The site on this target, a stage 0 sporulation protein A homolog from Natranaerobius, poses a problem of mixed chemistry. Nonpolar side chains lie among acidic ones, across a surface of helices and loops. A binder has to cover the greasy parts while giving the charges either a partner or access to water.

Target sequence: MKGRILVVDDQAGIRMLIKEVLELESHQVETVSTGEDFFNLLKQDDYDFMIVDLLLPGYAGSELLTELNKYASLSKAMVISGIGCPETREKVKKQGVADYMEKPFDLQTLKEKVQRSLEQITA

Starting design, a 72-residue minibinder that presents two helices to the site: SIKEEIEILKKMQKIIWALLKALSELLEEAEEKGSDEDAEEFIRKLLVFLAKAYIKIEEALEKLEEEKEEEQ

The predicted pose of the binder on its target:
Amino acid sequence: MKGRILVVDDQAGIRMLIKEVLELESHQVETVSTGEDFFNLLKQDDYDFMIVDLLLPGYAGSELLTELNKYASLSKAMVISGIGCPETREKVKKQGVADYMEKPFDLQTLKEKVQRSLEQITA
Amino acid sequence: SIKEEIEILKKMQKIIWALLKALSELLEEAEEKGSDEDAEEFIRKLLVFLAKAYIKIEEALEKLEEEKEEEQ
């Protein structure tokens, strides 16, 4: 199943890695580096799935998810957590996100989690 | 040996991951300082190349781990 995916991560190399991997799976992937650009795109367009970095400058951990939930269901989002993120997997999942993944991450796991989440959204 | 090949590829992935992070930081610094657009584009091309290399190594690891299991 192919989807339209929005990714926000401030690390350009990680954004490019995610984009390259998911485009090989024929998903339509857009990436942004800031929360401002992320929310501006959400206001203008519909996305099937979102991949969100919790260590985004200007947001305090789960604050980004609280804000995101004003525009889209968190069941359409997967969270990526980096080294030094204070939020736990359990706390983040309690907010209703589709999935959670830690950096550095396995690419096969990334592909599988995205595909599974898209299948559940469209079922 | 298959074990040695797997360990080498995993080490290469760790190195590439570290480079992706370092070049991301370098690109951010260059953009903030209003650096030469050609230099910034070169860094972006390096990031794409490294991302593709990371993917190729992952594919190779997947095949080698499959082969290791078949020998058991």
């Amino acid at each position: 199943m192919k989807g339209r995916i929005l990714v926000v991560d401030d690390q350009a190399g990680i954004r490019m890695l995610i984009k390259e991997v998911l485009e090989l799976e024929s998903h339509q992937v857009e990436t942004v580096s800031t929360g401002e650009d992320f929310f501006n795109l959400l206001k203008q367009d519909d996305y099937d799935f979102m991949i969100v970095d919790l260590l985004l400058p200007g947001y305090a951990g789960s604050e980004l998810l609280t804000e995101l939930n004003k525009y889209a269901s968190l069941s359409k989002a997967m969270v990526i957590s980096g080294i030094g993120c204070p939020e736990t997997r359990e706390k983040v999942k309690k907010q209703g996100v589709a999935d959670y993944m830690e950096k550095p991450f396995d690419l096969q796991t990334l592909k599988e989690k995205v595909q599974r989440s898209l299948e559940q959204i469209t079922a | 040996s298959i074990k040695e090949e797997i360990e080498i590829l995993k080490k290469m992935q760790k190195i590439i991951w570290a480079l992706l992070k370092a070049l991301s930081e370098l690109l951010e610094e260059a953009e903030e300082k209003g650096s030469d657009e050609d230099a910034e584009e070169f860094i972006r091309k390096l990031l794409v190349f490294l991302a593709k290399a990371y993917i190729k190594i992952e594919e190779a690891l997947e095949k080698l781990e499959e082969e290791k299991e078949e020998e058991q």

All structures and binding changes here are computed predictions, not experimental observations. Each trial makes replacements in the working design, the best binder so far, and is compared with it.

## Trial 1: Positions 48 and 62

Problem: On the binder's second helix, Val48 rests against the target's Met16, and Glu62 grazes its Gln108. What does V48K + E62H do?

Solution: Predicted affinity rises sharply, and this becomes the working design. Lys48 forms a salt bridge with the target's Glu20, while His62 has no steady partner. The binder's Glu58 also gains a hydrogen bond to the backbone of target Leu107. Charge pairing is a plausible contributor, though neither replacement is tested alone.

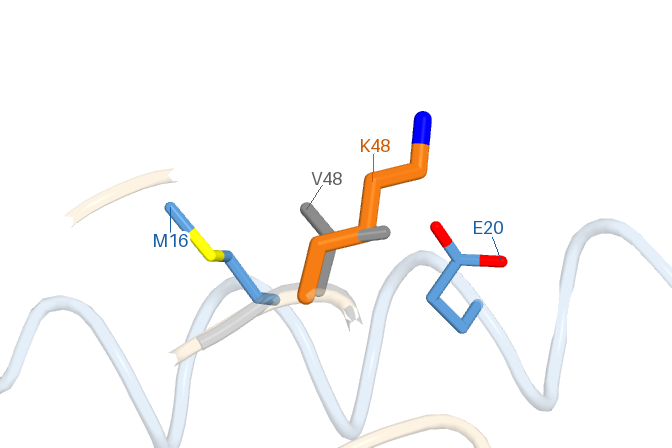
V48K beside target Met16 and Glu20, with the old side chain gray, the new one orange and target residues blue. These views use one predicted model apiece and draw its polar contacts as dashes; the text follows the consensus of the predictions, so the two can differ.

## Trial 2: Positions 44 and 51

Problem: The binder's Arg44 and Ala51 both touch target Met16, and Ala51 also meets Leu17. How does R44Q + A51D fare?

Solution: The pair is predicted to destabilize the complex. Gln44 hardly reaches Met16. Asp51 hydrogen-bonds to the Leu17 backbone but sits near the target's Glu20, whose salt bridge shifts from binder Lys48 to Lys52. An acid probably suits this greasy spot beside another acid poorly.

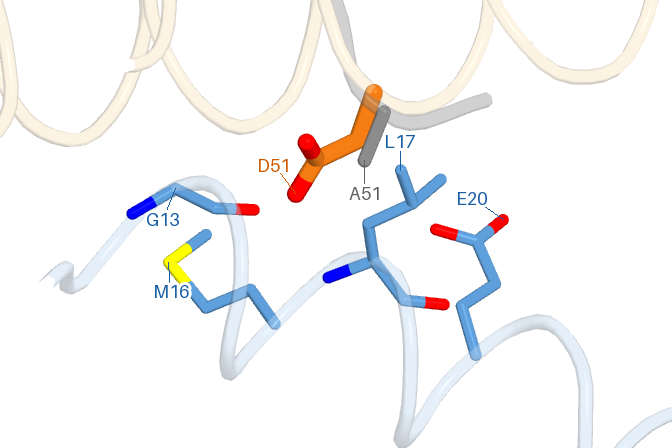
A51D with target Gly13, Met16, Leu17 and Glu20.

## Trial 3: Positions 17, 38 and 57

Problem: Trp17, on the binder's first helix, lies against the target's Ile14, Leu17, Lys103, Pro104 and Phe105. Binder Asp38 and Ile57 make no lasting contact. What follows from W17F + D38E + I57L?

Solution: Binding is predicted to weaken greatly. Phe17 keeps the same neighbors, and the other two still have no partner, so the contacts explain little. The smaller ring may fill the space less completely.

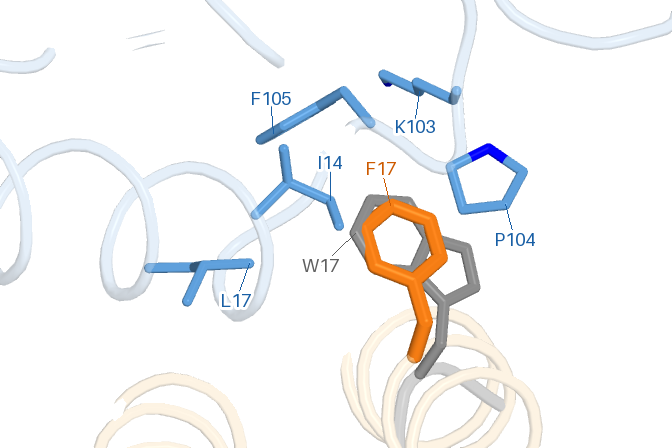
W17F among target Ile14, Leu17, Lys103, Pro104 and Phe105.

## Trial 4: Positions 24 and 51

Problem: The binder's Ser24 hydrogen-bonds to the backbone of target Ala12 and Gly13, and its Ala51 touches target Met16 and Leu17. What happens with S24I + A51M?

Solution: Predicted affinity falls steeply, and no reliable binding arrangement emerges. Isoleucine lacks serine's hydroxyl, and both replacements add bulk, so lost hydrogen bonds or crowding could be responsible.

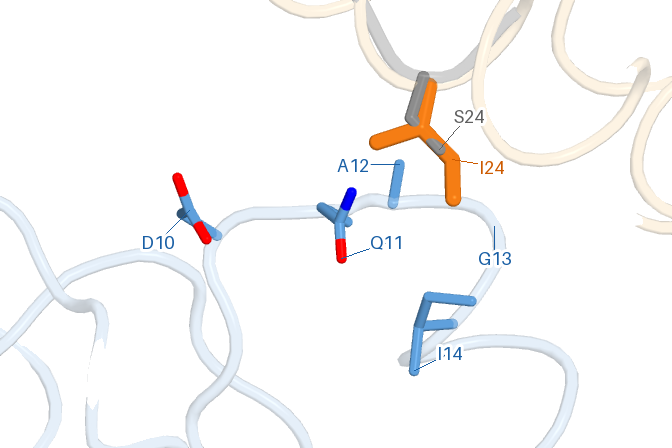
S24I, laid onto the earlier design's pose, by target Asp10, Gln11, Ala12, Gly13 and Ile14.

## Trial 5: Positions 24 and 58

Problem: While Ser24 bonds to the target's backbone at Ala12 and Gly13, the binder's Glu58 bonds to it at Leu107 and Gln108, near acidic Asp106. What is the effect of S24D + E58D?

Solution: The replacements are predicted to destabilize the complex severely. Asp24 keeps the Ala12 bond but loses Gly13, and Asp58 loses its backbone bonds while remaining near Asp106. Binder Leu20 and Leu47 also slip off Gly13. Aspartate may fit serine's place badly, although the two changes cannot be separated.

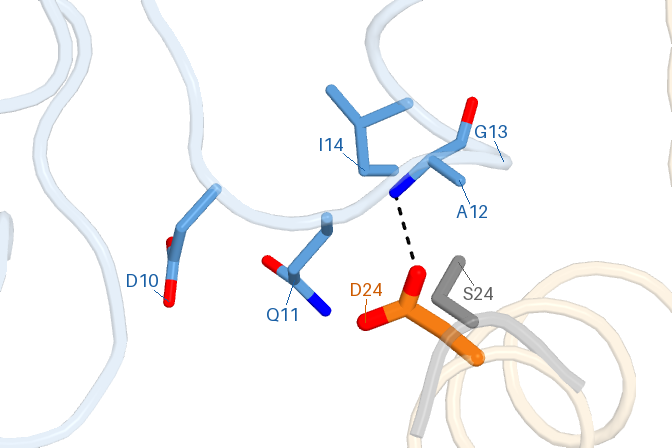
S24D by target Asp10, Gln11, Ala12, Gly13 and Ile14.

## Trial 6: Positions 28 and 51

Problem: The binder's Glu28 has no steady contact, and its Ala51 sits on target Met16 and Leu17. Where does E28D + A51V lead?

Solution: This pair is predicted to strengthen binding and is carried forward. Val51 extends the packing to target Glu20, while Asp28 only brushes target Asp10. A compact nonpolar side chain probably fills the space well. The gain comes despite the loss of the salt bridge from binder Lys48; Lys52 now pairs with Glu20.

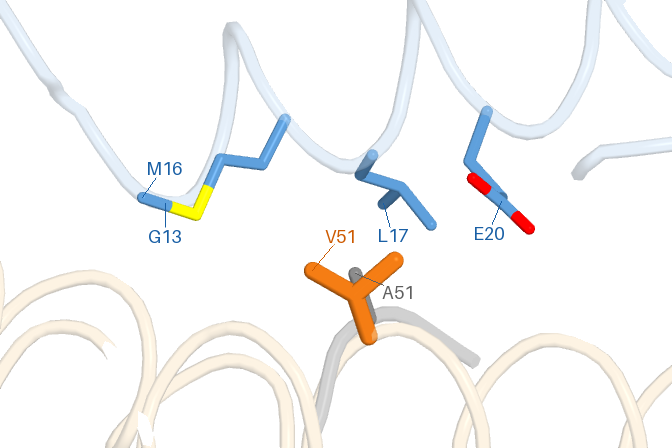
A51V with target Gly13, Met16, Leu17 and Glu20.

## Trial 7: Positions 51, 52 and 58

Problem: Binder Val51 packs against target Met16, Leu17 and Glu20, Lys52 pairs with that Glu20, and Glu58 bonds to the target's Gln108 backbone. What comes of V51I + K52L + E58W?

Solution: Predicted affinity falls. Ile51 keeps valine's neighbors, but Leu52 and Trp58 offer only packing in place of polar bonds. Binder Lys48 recovers its salt bridge, while Ile55 loses target Leu17. The added bulk may disturb the fit.

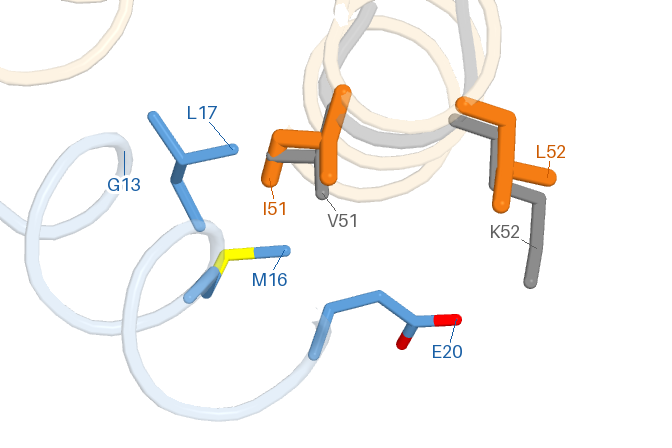
V51I and K52L with target Gly13, Met16, Leu17 and Glu20.

## Trial 8: Positions 47, 52 and 58

Problem: The binder's Leu47 covers target Gly13 and Met16, its Lys52 pairs with target Glu20, and its Glu58 touches target Leu107. How does the complex respond to L47K + K52F + E58D?

Solution: Binding is predicted to weaken drastically, with no dependable placement of the binder. Putting a charge on a nonpolar patch while removing a salt bridge is a plausible cause.

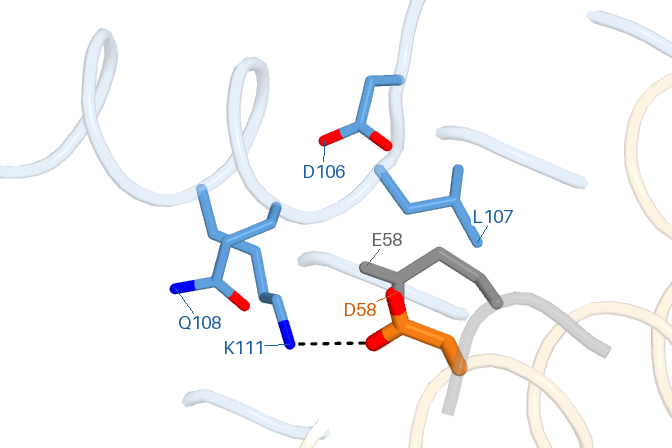
E58D near target Asp106, Leu107, Gln108 and Lys111.

## Trial 9: Positions 21 and 68

Problem: Binder Lys21 just brushes the target's Gln11, and binder Lys68 has no steady partner. What does K21E + K68Y bring?

Solution: The changes are predicted to stabilize the complex, and both enter the working design. Glu21 still only skims Gln11, and Tyr68 makes no lasting contact, so the contacts leave the gain unexplained.

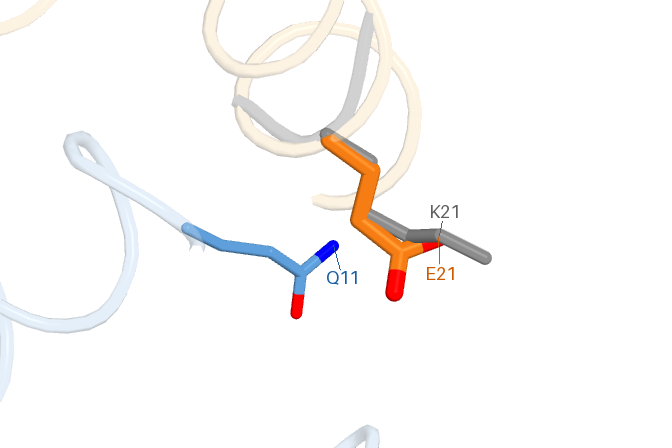
K21E beside target Gln11.

## Trial 10: Positions 44 and 58

Problem: The binder's Arg44 now barely reaches target Met16, and its Glu58 lies against target Leu107, near Asp106. How does R44M + E58V compare?

Solution: Predicted affinity drops. Met44 packs against Met16, and Val58 keeps Leu107 without the like-charge encounter, so the contacts offer no clear reason. Perhaps these positions prefer polar side chains.

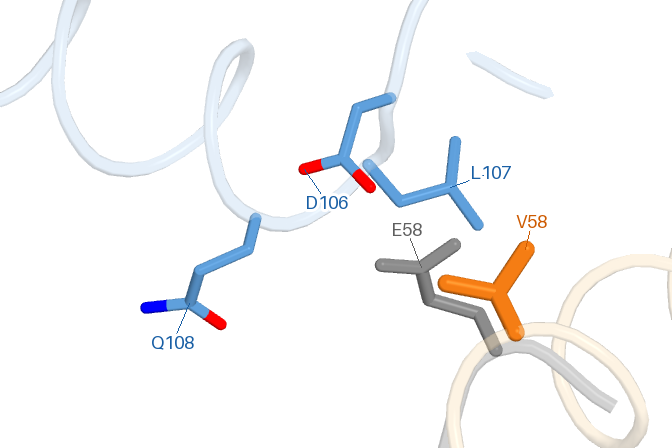
E58V with target Asp106, Leu107 and Gln108.

## Trial 11: Positions 21, 24 and 55

Problem: Binder Glu21 skims target Gln11, Ser24 bonds to the target's backbone, and Ile55 spans its Leu17, Glu20, Val21, Leu24 and Leu107. What results from E21R + S24L + I55V?

Solution: The set is predicted to destabilize the complex heavily, and the binder's position becomes uncertain. As in trial 4, a larger nonpolar residue takes the place of Ser24, which is suggestive, but the other replacements may share the cost.

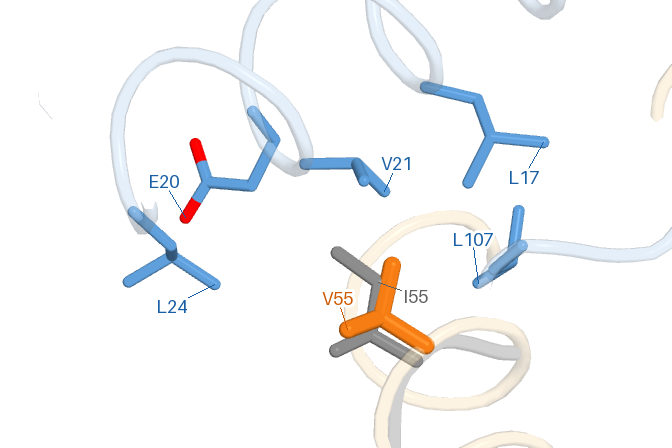
I55V, laid onto the earlier design's pose, with target Leu17, Glu20, Val21, Leu24 and Leu107.

## Trial 12: Positions 21 and 44

Problem: The binder's Glu21 and Arg44 make only glancing contact, with target Gln11 and Met16 respectively. What does E21L + R44D change?

Solution: Predicted affinity holds about level, and the working design stays. Leu21 finds target Ile14, Asp44 barely meets Met16, and binder Leu47 loses target Gly13. Either these positions are tolerant or the effects cancel.

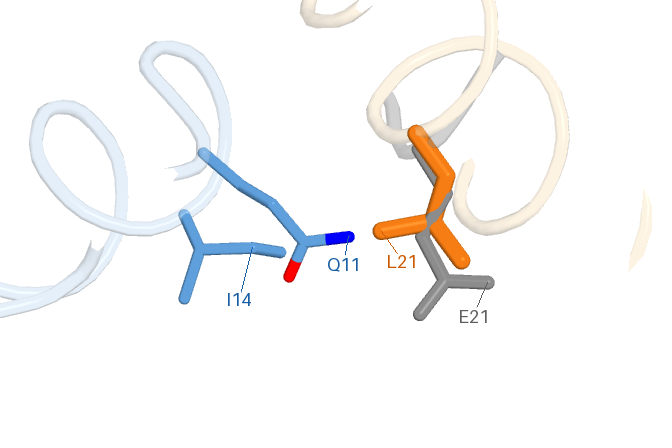
E21L near target Gln11 and Ile14.

## Trial 13: Positions 20, 51 and 55

Problem: Binder Leu20 lightly touches target Gly13, Ile14 and Leu17, while binder Val51 and Ile55 cover the target helix around Leu17 and Glu20. How does L20F + V51A + I55V turn out?

Solution: A large fall in affinity is predicted. Phe20 packs more fully against the same neighbors, but Ala51 loses Glu20, and Val55 retains only target Leu107. The shorter side chains probably leave the nonpolar patch poorly covered.

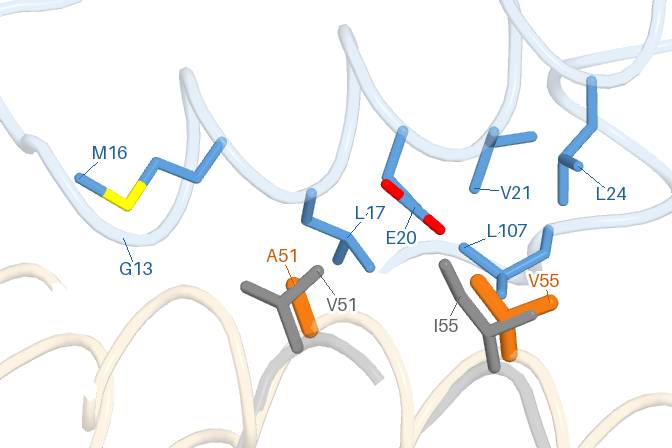
I55V and V51A with target Gly13, Met16, Leu17, Glu20, Val21, Leu24 and Leu107.

## Trial 14: Positions 5, 13 and 58

Problem: The binder's Glu5 and Gln13 lack steady contacts, and its Glu58 rests on target Leu107, near Asp106. What about E5Q + Q13R + E58D?

Solution: Together they are predicted to strengthen binding, and all are kept. Asp58 hydrogen-bonds to the Leu107 backbone, Arg13 grazes Asp106, and Gln5 stays unpartnered. Binder His62 now meets target Gln108. Arginine may offset the neighboring acids. E58D also appeared in the losses of trials 5 and 8, so its value is uncertain and may depend on context.

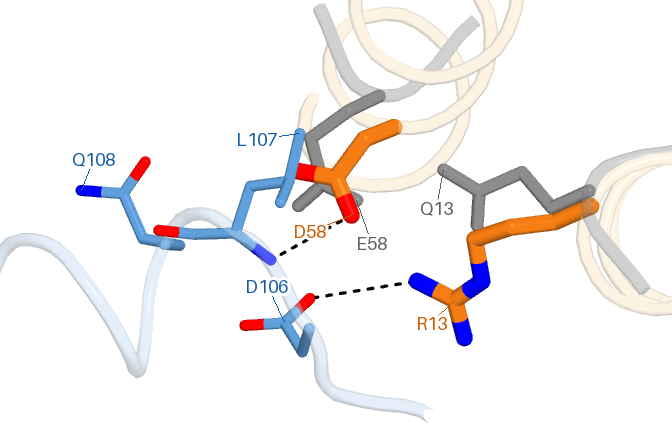
E58D and Q13R with target Asp106, Leu107 and Gln108.

## Trial 15: Positions 47 and 55

Problem: Binder Leu47 touches target Gly13 and Met16, and binder Ile55 touches target Leu17, Glu20, Val21 and Leu107. What is the result of L47V + I55V?

Solution: The pair is predicted to weaken binding. Val47 keeps only Met16, and Val55 only Leu107. Valine appears too short here, consistent with the earlier trials containing I55V.

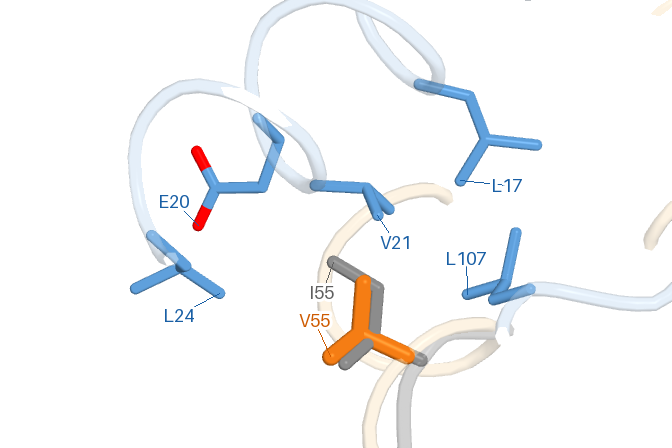
I55V with target Leu17, Glu20, Val21, Leu24 and Leu107.

## Trial 16: Positions 52 and 54

Problem: The binder's Lys52 pairs with target Glu20. Its Tyr54 lies on target Leu17 and Leu107 and bonds to the Phe105 backbone. How does K52Q + Y54H perform?

Solution: Predicted affinity is essentially unchanged, so neither replacement is adopted. Gln52 hydrogen-bonds to Glu20, and His54 keeps both leucines, though binder positions 54 and 58 lose their bonds to the target's backbone. Retained packing and a polar partner for Glu20 may suffice.

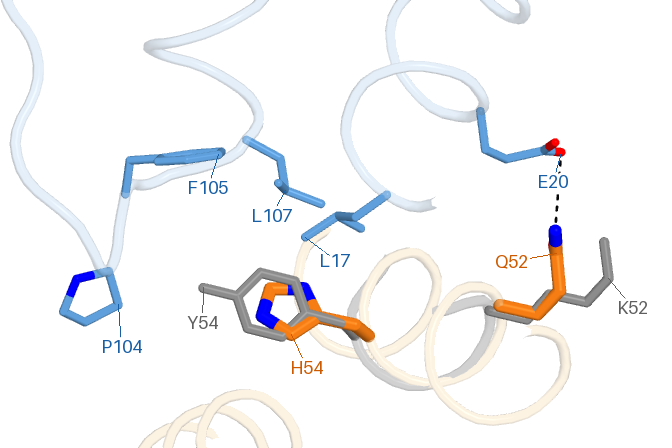
Y54H and K52Q with target Leu17, Glu20, Pro104, Phe105 and Leu107.

## What the target wants

The best design comes from trial 14 and is predicted to bind far more strongly than the start, with a confidently modelled interface. It carries E5Q + Q13R + K21E + E28D + V48K + A51V + E58D + E62H + K68Y.

Final sequence: SIKEQIEILKKMRKIIWALLEALSELLDEAEEKGSDEDAEEFIRKLLKFLVKAYIKIDEALHKLEEEYEEEQ

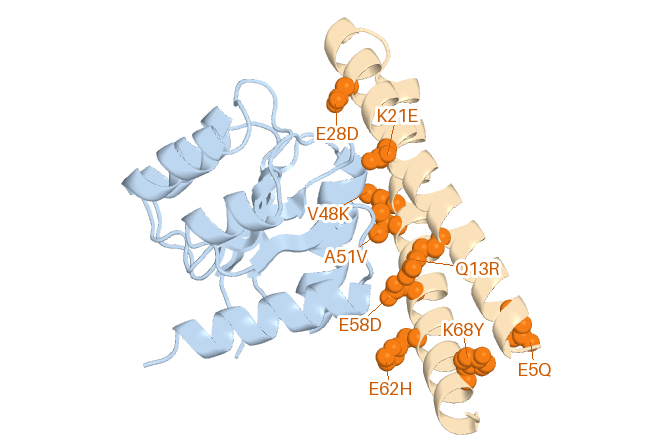
The final complex, with the target pale blue, the binder pale orange and side chains that differ from the start as orange spheres.

Because replacements came in groups, the preferences at single positions are inferences. The predictions favor a large aromatic at binder position 17, with tryptophan against the target's Ile14, Leu17 and Lys103 to Phe105. Binder Leu47, Val51 and Ile55 supply closely fitted nonpolar cover along the target helix from Gly13 to Val21, and a ring at binder position 54 bridges target Leu17 and Leu107.

Around that core, they favor a small hydrogen-bonding serine at binder position 24, against the backbone of target Ala12 and Gly13. Target Glu20 suits a lysine or glutamine at binder position 52, and aspartate or glutamate at binder position 58 can bond to the target's backbone near Leu107.

In the binder, the predictions argue against bulk or charge at 24, charge at 47 or 51, smaller side chains at 17, 47 or 55, and trading the polar residues at 52 and 58 for greasy ones.